Side-chain swaps in a minibinder against RlpA

The starting design was a 67-residue minibinder, modelled with its sheet and N-terminal loop against the probable endolytic peptidoglycan transglycosylase RlpA from Cyanobacteriota. All structures and binding effects here came from computation, not measurement.

Target sequence: MNFNSWRSPLFLTLTSLLLFTPHLGNAQQSMEGLAAWYGPGFVGNRTANGEIFNPNELTAAHRSLPFNTQLRVTHITNGKSVIVRINDRLGDPTVIIDLSMGAAKVIGLSGKARVRLEILKQSP

Starting binder: EVFDYDLSLDVESRGRRYYAFVRREDGDRYLVRINYRDDDGGLQQEELYVSSRDRDEVRAAVLAFLR

Here is the predicted structure of the unmutated complex.
């Protein structure tokens, strides 16, 4: 009487261990997320870098990029883009950037929408 | 128009200033976006819906939401 032995090729793949590595470089190269905009109530108030907020100037708020960083912001759905300068700070974790009203007008951002960010110039 | 809003207003609640603007979404439904700075100076945005664009009614709704 032969007894059937358990035959199982043991093949373990640990491929997913090395997939992640959220790095600063990856965030800069593939920074996509929701954009919002602000402005009407902030005219004449100071931004986080101490400037007087001008809603017609092409500026934005970001959580951590240095002030005076220049970004290209591309609206993913319509393909329009605008160059903004960071002069304010973002606290809302649900968005990656908060545009001035002027910047939002250039790319047709009337509500929240997905954008892609490209760093063009980073100020020291 | 890309940036239509029916009303803008500011309110103060518990020592913090809030800036709201109102846009018709559809029918008698209006989106109120409330922008403010948190305690660290970071920009925050809240949203609520109202059924009126009357300034006093919107102000009361915003104050109730912020309570």
């Amino acid at each position: 009487m032969n007894f059937n032995s358990w035959r199982s090729p043991l093949f373990l793949t640990l491929t997913s261990l090395l997939l992640f590595t959220p790095h600063l470089g990856n965030a800069q190269q593939s920074m996509e997320g929701l954009a919002a905009w602000y402005g009407p109530g902030f005219v004449g108030n100071r931004t986080a870098n101490g400037e007087i907020f001008n809603p017609n100037e092409l500026t934005a708020a970001h959580r951590s990029l240095p002030f005076n960083t220049q970004l290209r912001v591309t609206h993913i759905t319509n393909g329009k883009s605008v160059i903004v300068r960071i002069n304010d700070r973002l606290g809302d974790p649900t968005v990656i950037i908060d545009l001035s009203m002027g910047a939002a007008k250039v790319i047709g951002l009337s509500g929240k929408a997905r954008v892609r960010l490209e760093i063009l110039k980073q100020s020291p | 128009e890309v940036f239509d809003y029916d009303l803008s207003l500011d309110v103060e609640s518990r020592g913090r200033r809030y800036y709201a603007f109102v846009r018709r979404e559809d029918g008698d439904r209006y989106l109120v976006r409330i922008n403010y700075r948190d305690d660290d100076g970071g920009l925050q945005q809240e949203e609520l819906y109202v059924s009126s664009r009357d300034r006093d009614e919107v102000r009361a709704a915003v104050l109730a939401f912020l309570r």

On binder strand 4, L43 lay against target Y38 and F42 and made backbone hydrogen bonds with target R89, G91 and D92. Binder R37 paired with target D88, while binder F3 nestled among target W37, A104, K105 and L109.

1. The first round combined Y5→S in the loop with Q44→S and Q45→H on strand 4. Y5 had touched target P40, and the glutamines had hydrogen-bonded to the target backbone at G91 and W37, respectively. The set was predicted to be harmless but was not kept. H45 bonded to target D92 and D98, perhaps offsetting the contacts both serines gave up.

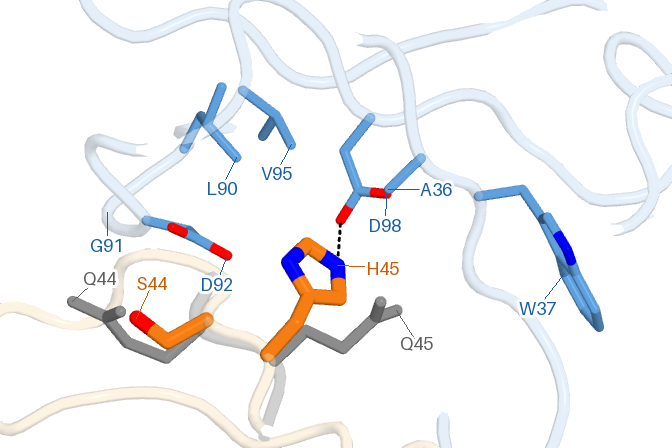
Q45→H and Q44→S near target W37, G91, D92 and D98, with old side chains gray, new ones orange and target residues blue. In every panel, a dashed line is a polar contact in that particular model; the text follows the consensus of the predictions, so the two can differ.

2. Next came F3→L, R37→Q and L43→A, changing the residues that met target W37, D88 and Y38, respectively. The modelled interface deteriorated sharply. No reliable pose emerged, so neither contacts nor individual blame could be assigned.

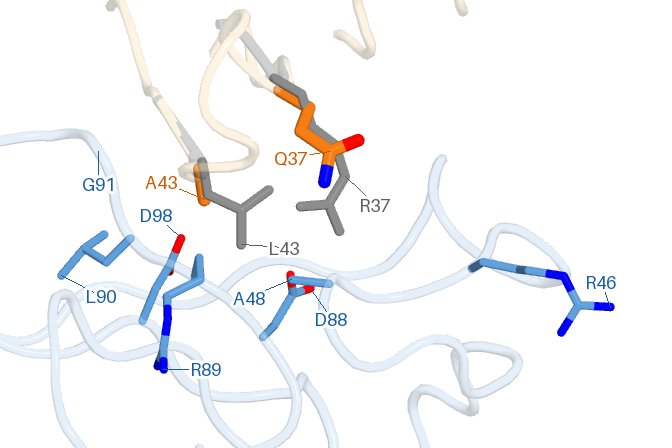
L43→A and R37→Q, overlaid on the earlier pose, near target D88, R89 and G91.

3. F3→L was then tried alone, replacing the ring beside target W37 and K105. Predicted binding hardly moved, and F3 stayed. Leucine covered much the same patch, suggesting that a ring was not essential and that the previous loss involved the other swaps.

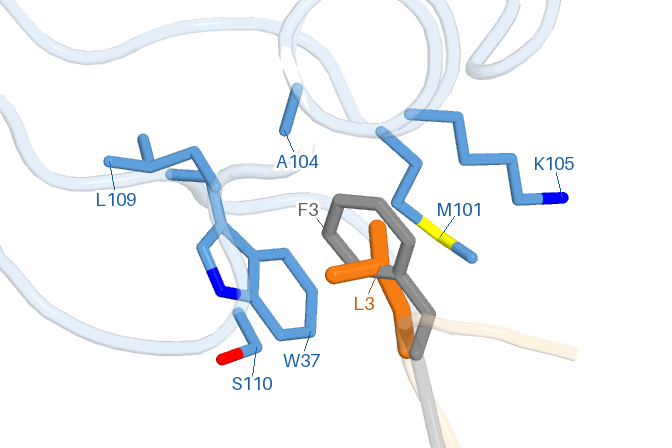
F3→L beside target W37, M101, A104 and K105.

4. D38→G removed a strand 3 side chain that only grazed target G91. It was computed to be neutral and was dropped. Glycine made no lasting contact, but there had apparently been little to lose.

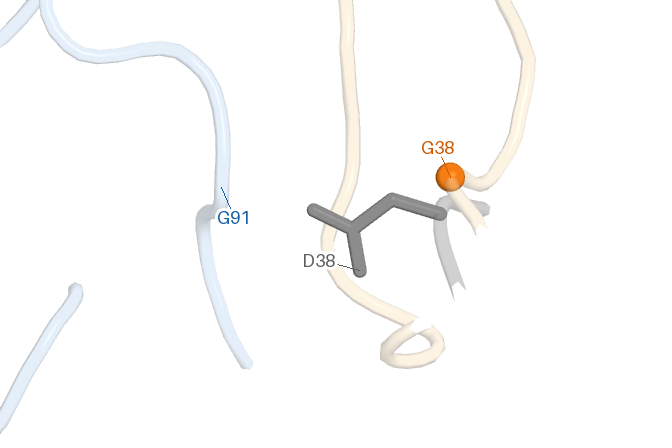
D38→G near target G91.

5. Q44→N shortened the strand 4 amide that hydrogen-bonded to target G91. The modelled interaction got stronger, making this the best design so far. N44 still rested on target G91 and D92 without that bond, while binder Q45 gained a backbone hydrogen bond to D92. The shorter side chain may have let the strand settle better against this target loop.

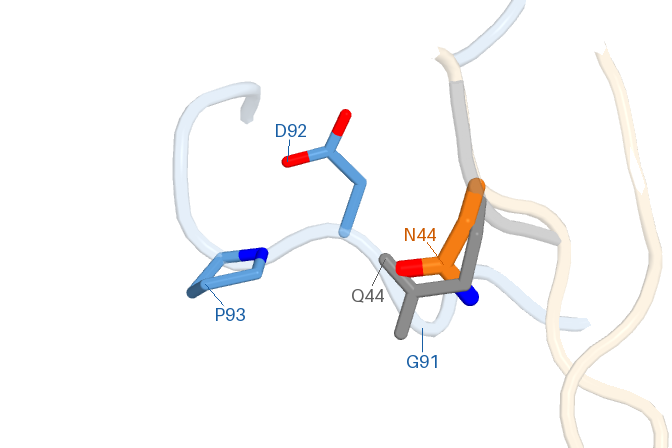
Q44→N beside target G91, D92 and P93.

6. E1→D changed a terminal residue with no steady contact, and N35→Q lengthened a strand 3 residue touching target F42. The pair was predicted to be helpful and was carried forward. Q35 lay against target Y38 and F42 and hydrogen-bonded to the W37 backbone, although binder Q45 lost its bonds to W37 and D92. Since D1 stayed unengaged, glutamine's reach was a plausible explanation, though never tested alone.

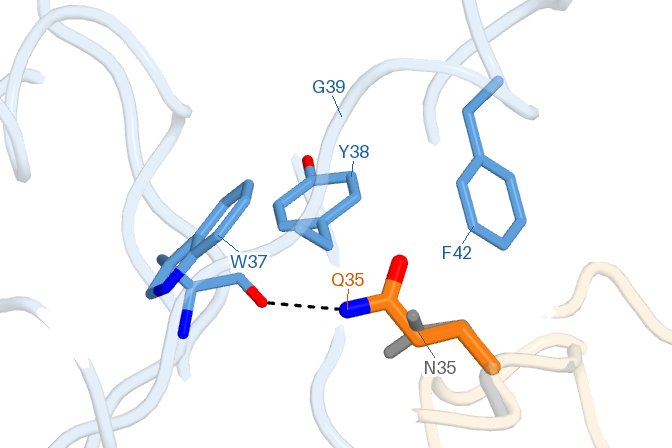
N35→Q beside target W37, Y38 and F42.

7. Q35→A and L43→R replaced two residues lying on target Y38 and F42. This was computed to be strongly unfavorable. R43 kept the backbone bonds and contacted target Y38 and D88, but A35 lost touch with the target. Losing the glutamine's bond, putting a charge in leucine's place, or both could have been responsible.

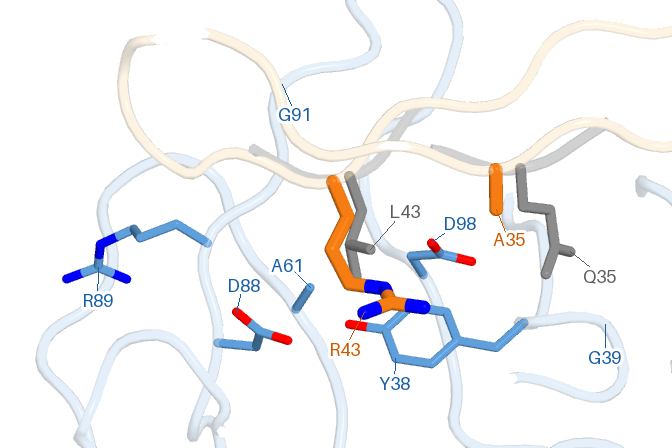
L43→R and Q35→A near target Y38, D88 and R89.

8. R17→K altered a strand 2 residue with no regular target partner. The swap was expected to make little difference and was left behind. Lysine preserved the charge and likewise found no partner.

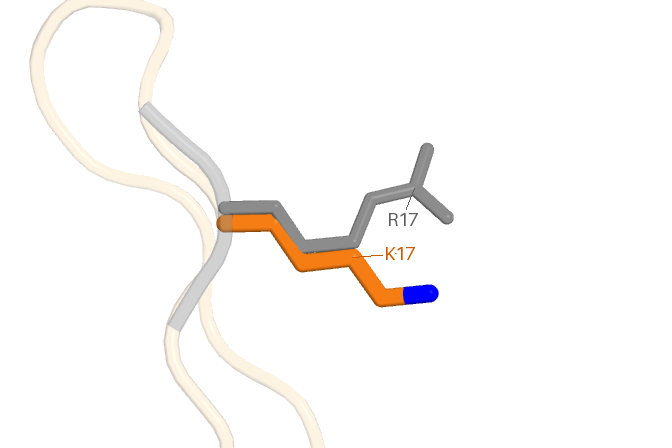
R17→K, with no target residue close enough to draw.

9. L43→F put a ring where leucine met target Y38 and F42. The modelled interaction got much weaker. F43 retained those neighbors and the backbone bonds, and even reached target D98, so the contacts did not explain the loss. Possibly the rigid ring fitted the site poorly.

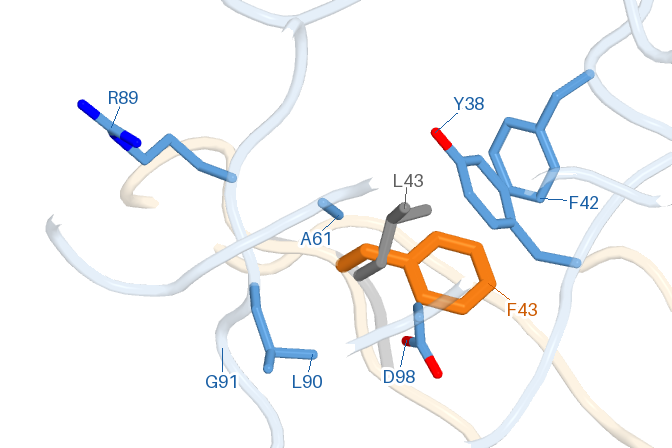
L43→F among target Y38, F42 and D98.

10. R37→Q neutralized the strand 3 partner of target D88. It was predicted to be harmful. Glutamine leaned on target F42 instead, which apparently could not replace the salt bridge.

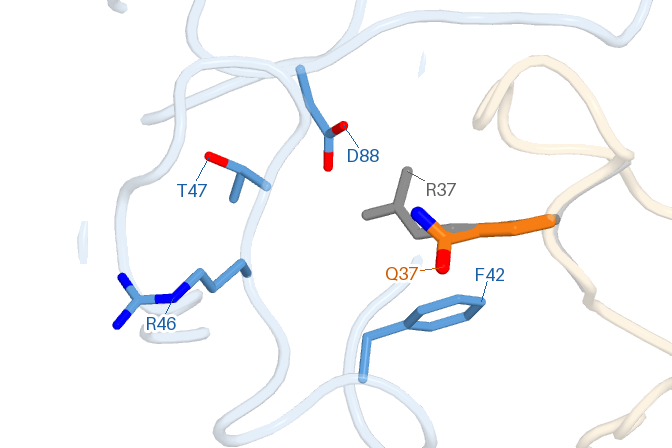
R37→Q near target F42 and D88.

11. Q35→M and L43→F again changed the pair over target Y38 and F42. Together they were expected to hurt badly. M35 touched target Y38 and G41 but lacked the hydrogen bond to W37, and new contacts elsewhere did not compensate. L43→F had already been costly alone, leaving methionine's share unclear.

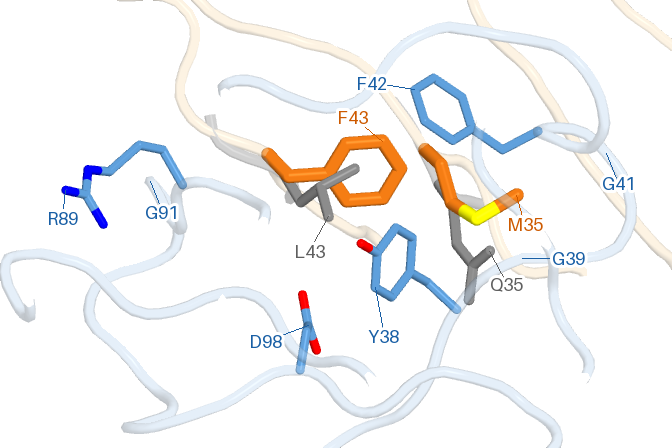
L43→F and Q35→M near target Y38, G41 and F42.

12. F3→D replaced the ring lying on target W37, M101, A104 and K105, while D38→T changed the residue brushing target G91. The modelled interface deteriorated. D3 formed a salt bridge with K105, and T38 had no steady partner. Given the earlier tolerance of leucine at 3 and glycine at 38, lost hydrophobic contact at position 3 seemed the likelier cause.

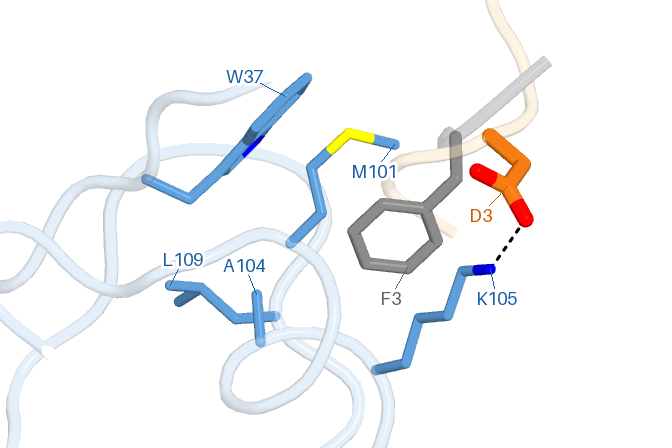
F3→D beside target W37, M101 and K105.

13. This round joined Y5→I in the loop, F21→L on strand 2 and L66→I in the helix. Of these, only F21 had a steady contact at this stage, with target P40. The combination was computed to be favorable, and all three were kept. L21 reached target W37 as well as P40, I5 skimmed the same area, and I66 made no contact. A better hydrophobic fit around W37 was plausible, but no swap was isolated.

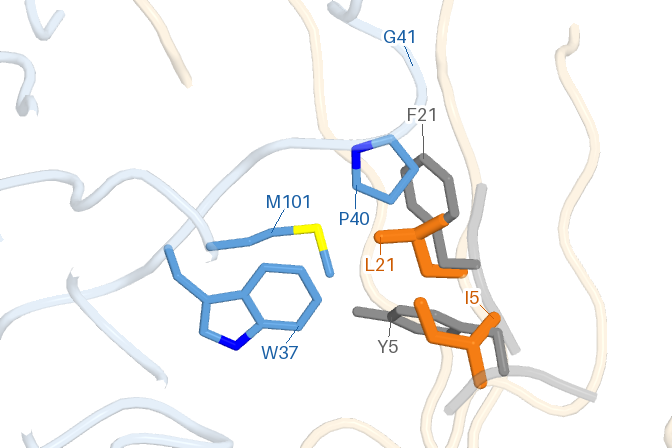
F21→L and Y5→I near target W37, P40 and M101.

14. V2→I enlarged a loop residue resting on target S110. The modelled interface improved, and the swap joined the best design so far. Isoleucine also reached target K105 and G108, so its extra carbon probably covered more surface.

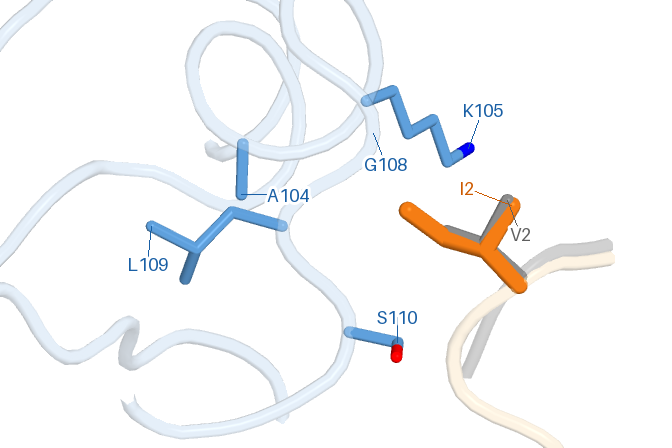
V2→I beside target K105, G108 and S110.

15. R33→N on strand 3 came with L43→Y and E47→D on strand 4. R33 had touched target W37 and bonded to the S110 backbone, L43 sat on target Y38 and F42, and E47 scarcely reached target K112. The set was expected to hurt. N33 lost both contacts, while Y43 added target D88 and D47 formed a salt bridge with K112. The missing arginine or another ring at 43 may have outweighed those gains.

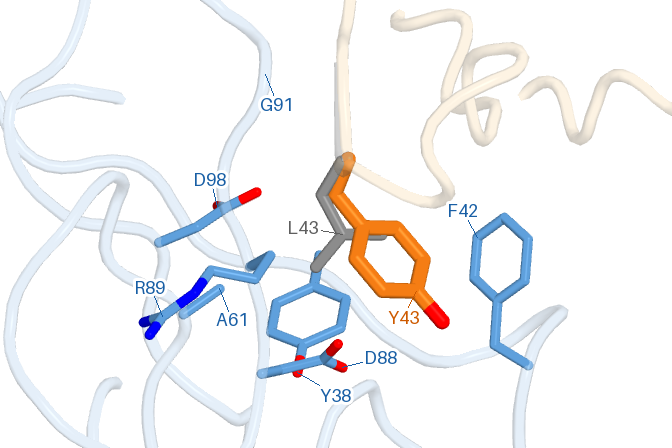
L43→Y among target Y38, F42 and D88.

16. S8→M on strand 1 and L31→H on strand 3 changed residues without lasting target contacts. They were predicted to be harmless but were not retained. M8 reached target P40 and G41 while H31 stayed unengaged, and the contacts did not reveal why no gain followed.

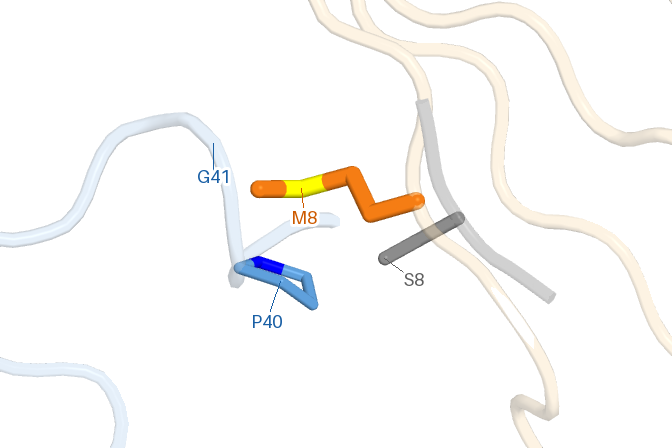
S8→M near target P40 and G41.

The best design overall came from round 14 and carried E1→D, V2→I, Y5→I, F21→L, N35→Q, Q44→N and L66→I. Its modelled interaction was far stronger than the starting design's, with a confidently predicted interface.

Final binder: DIFDIDLSLDVESRGRRYYALVRREDGDRYLVRIQYRDDDGGLNQEELYVSSRDRDEVRAAVLAFIR

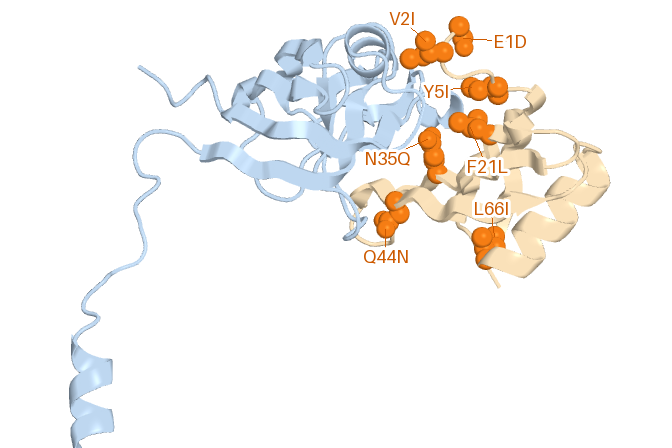
The final complex, with the target pale blue, the binder pale orange and side chains that differ from the start as orange spheres.

The predictions favored hydrophobic cover around target W37, P40 and the M101 to S110 stretch, supplied by binder I2, L21 and F3, with leucine also tolerated at 3. Among polar binder residues, they favored R37 opposite target D88 and the short amide N44 against target G91 and D92. Q35 and R33, reaching the target backbone at W37 and S110, also looked worth keeping, though that evidence came from combined swaps.

At binder position 43, the models preferred leucine against target Y38 and F42, with its backbone bonded to the neighboring target loop. Every variant replacing it fared worse, although only phenylalanine was tested alone. The predictions argued against a ring there, against neutralizing R37 and, less directly, against trading hydrophobic contact at position 3 for a salt bridge.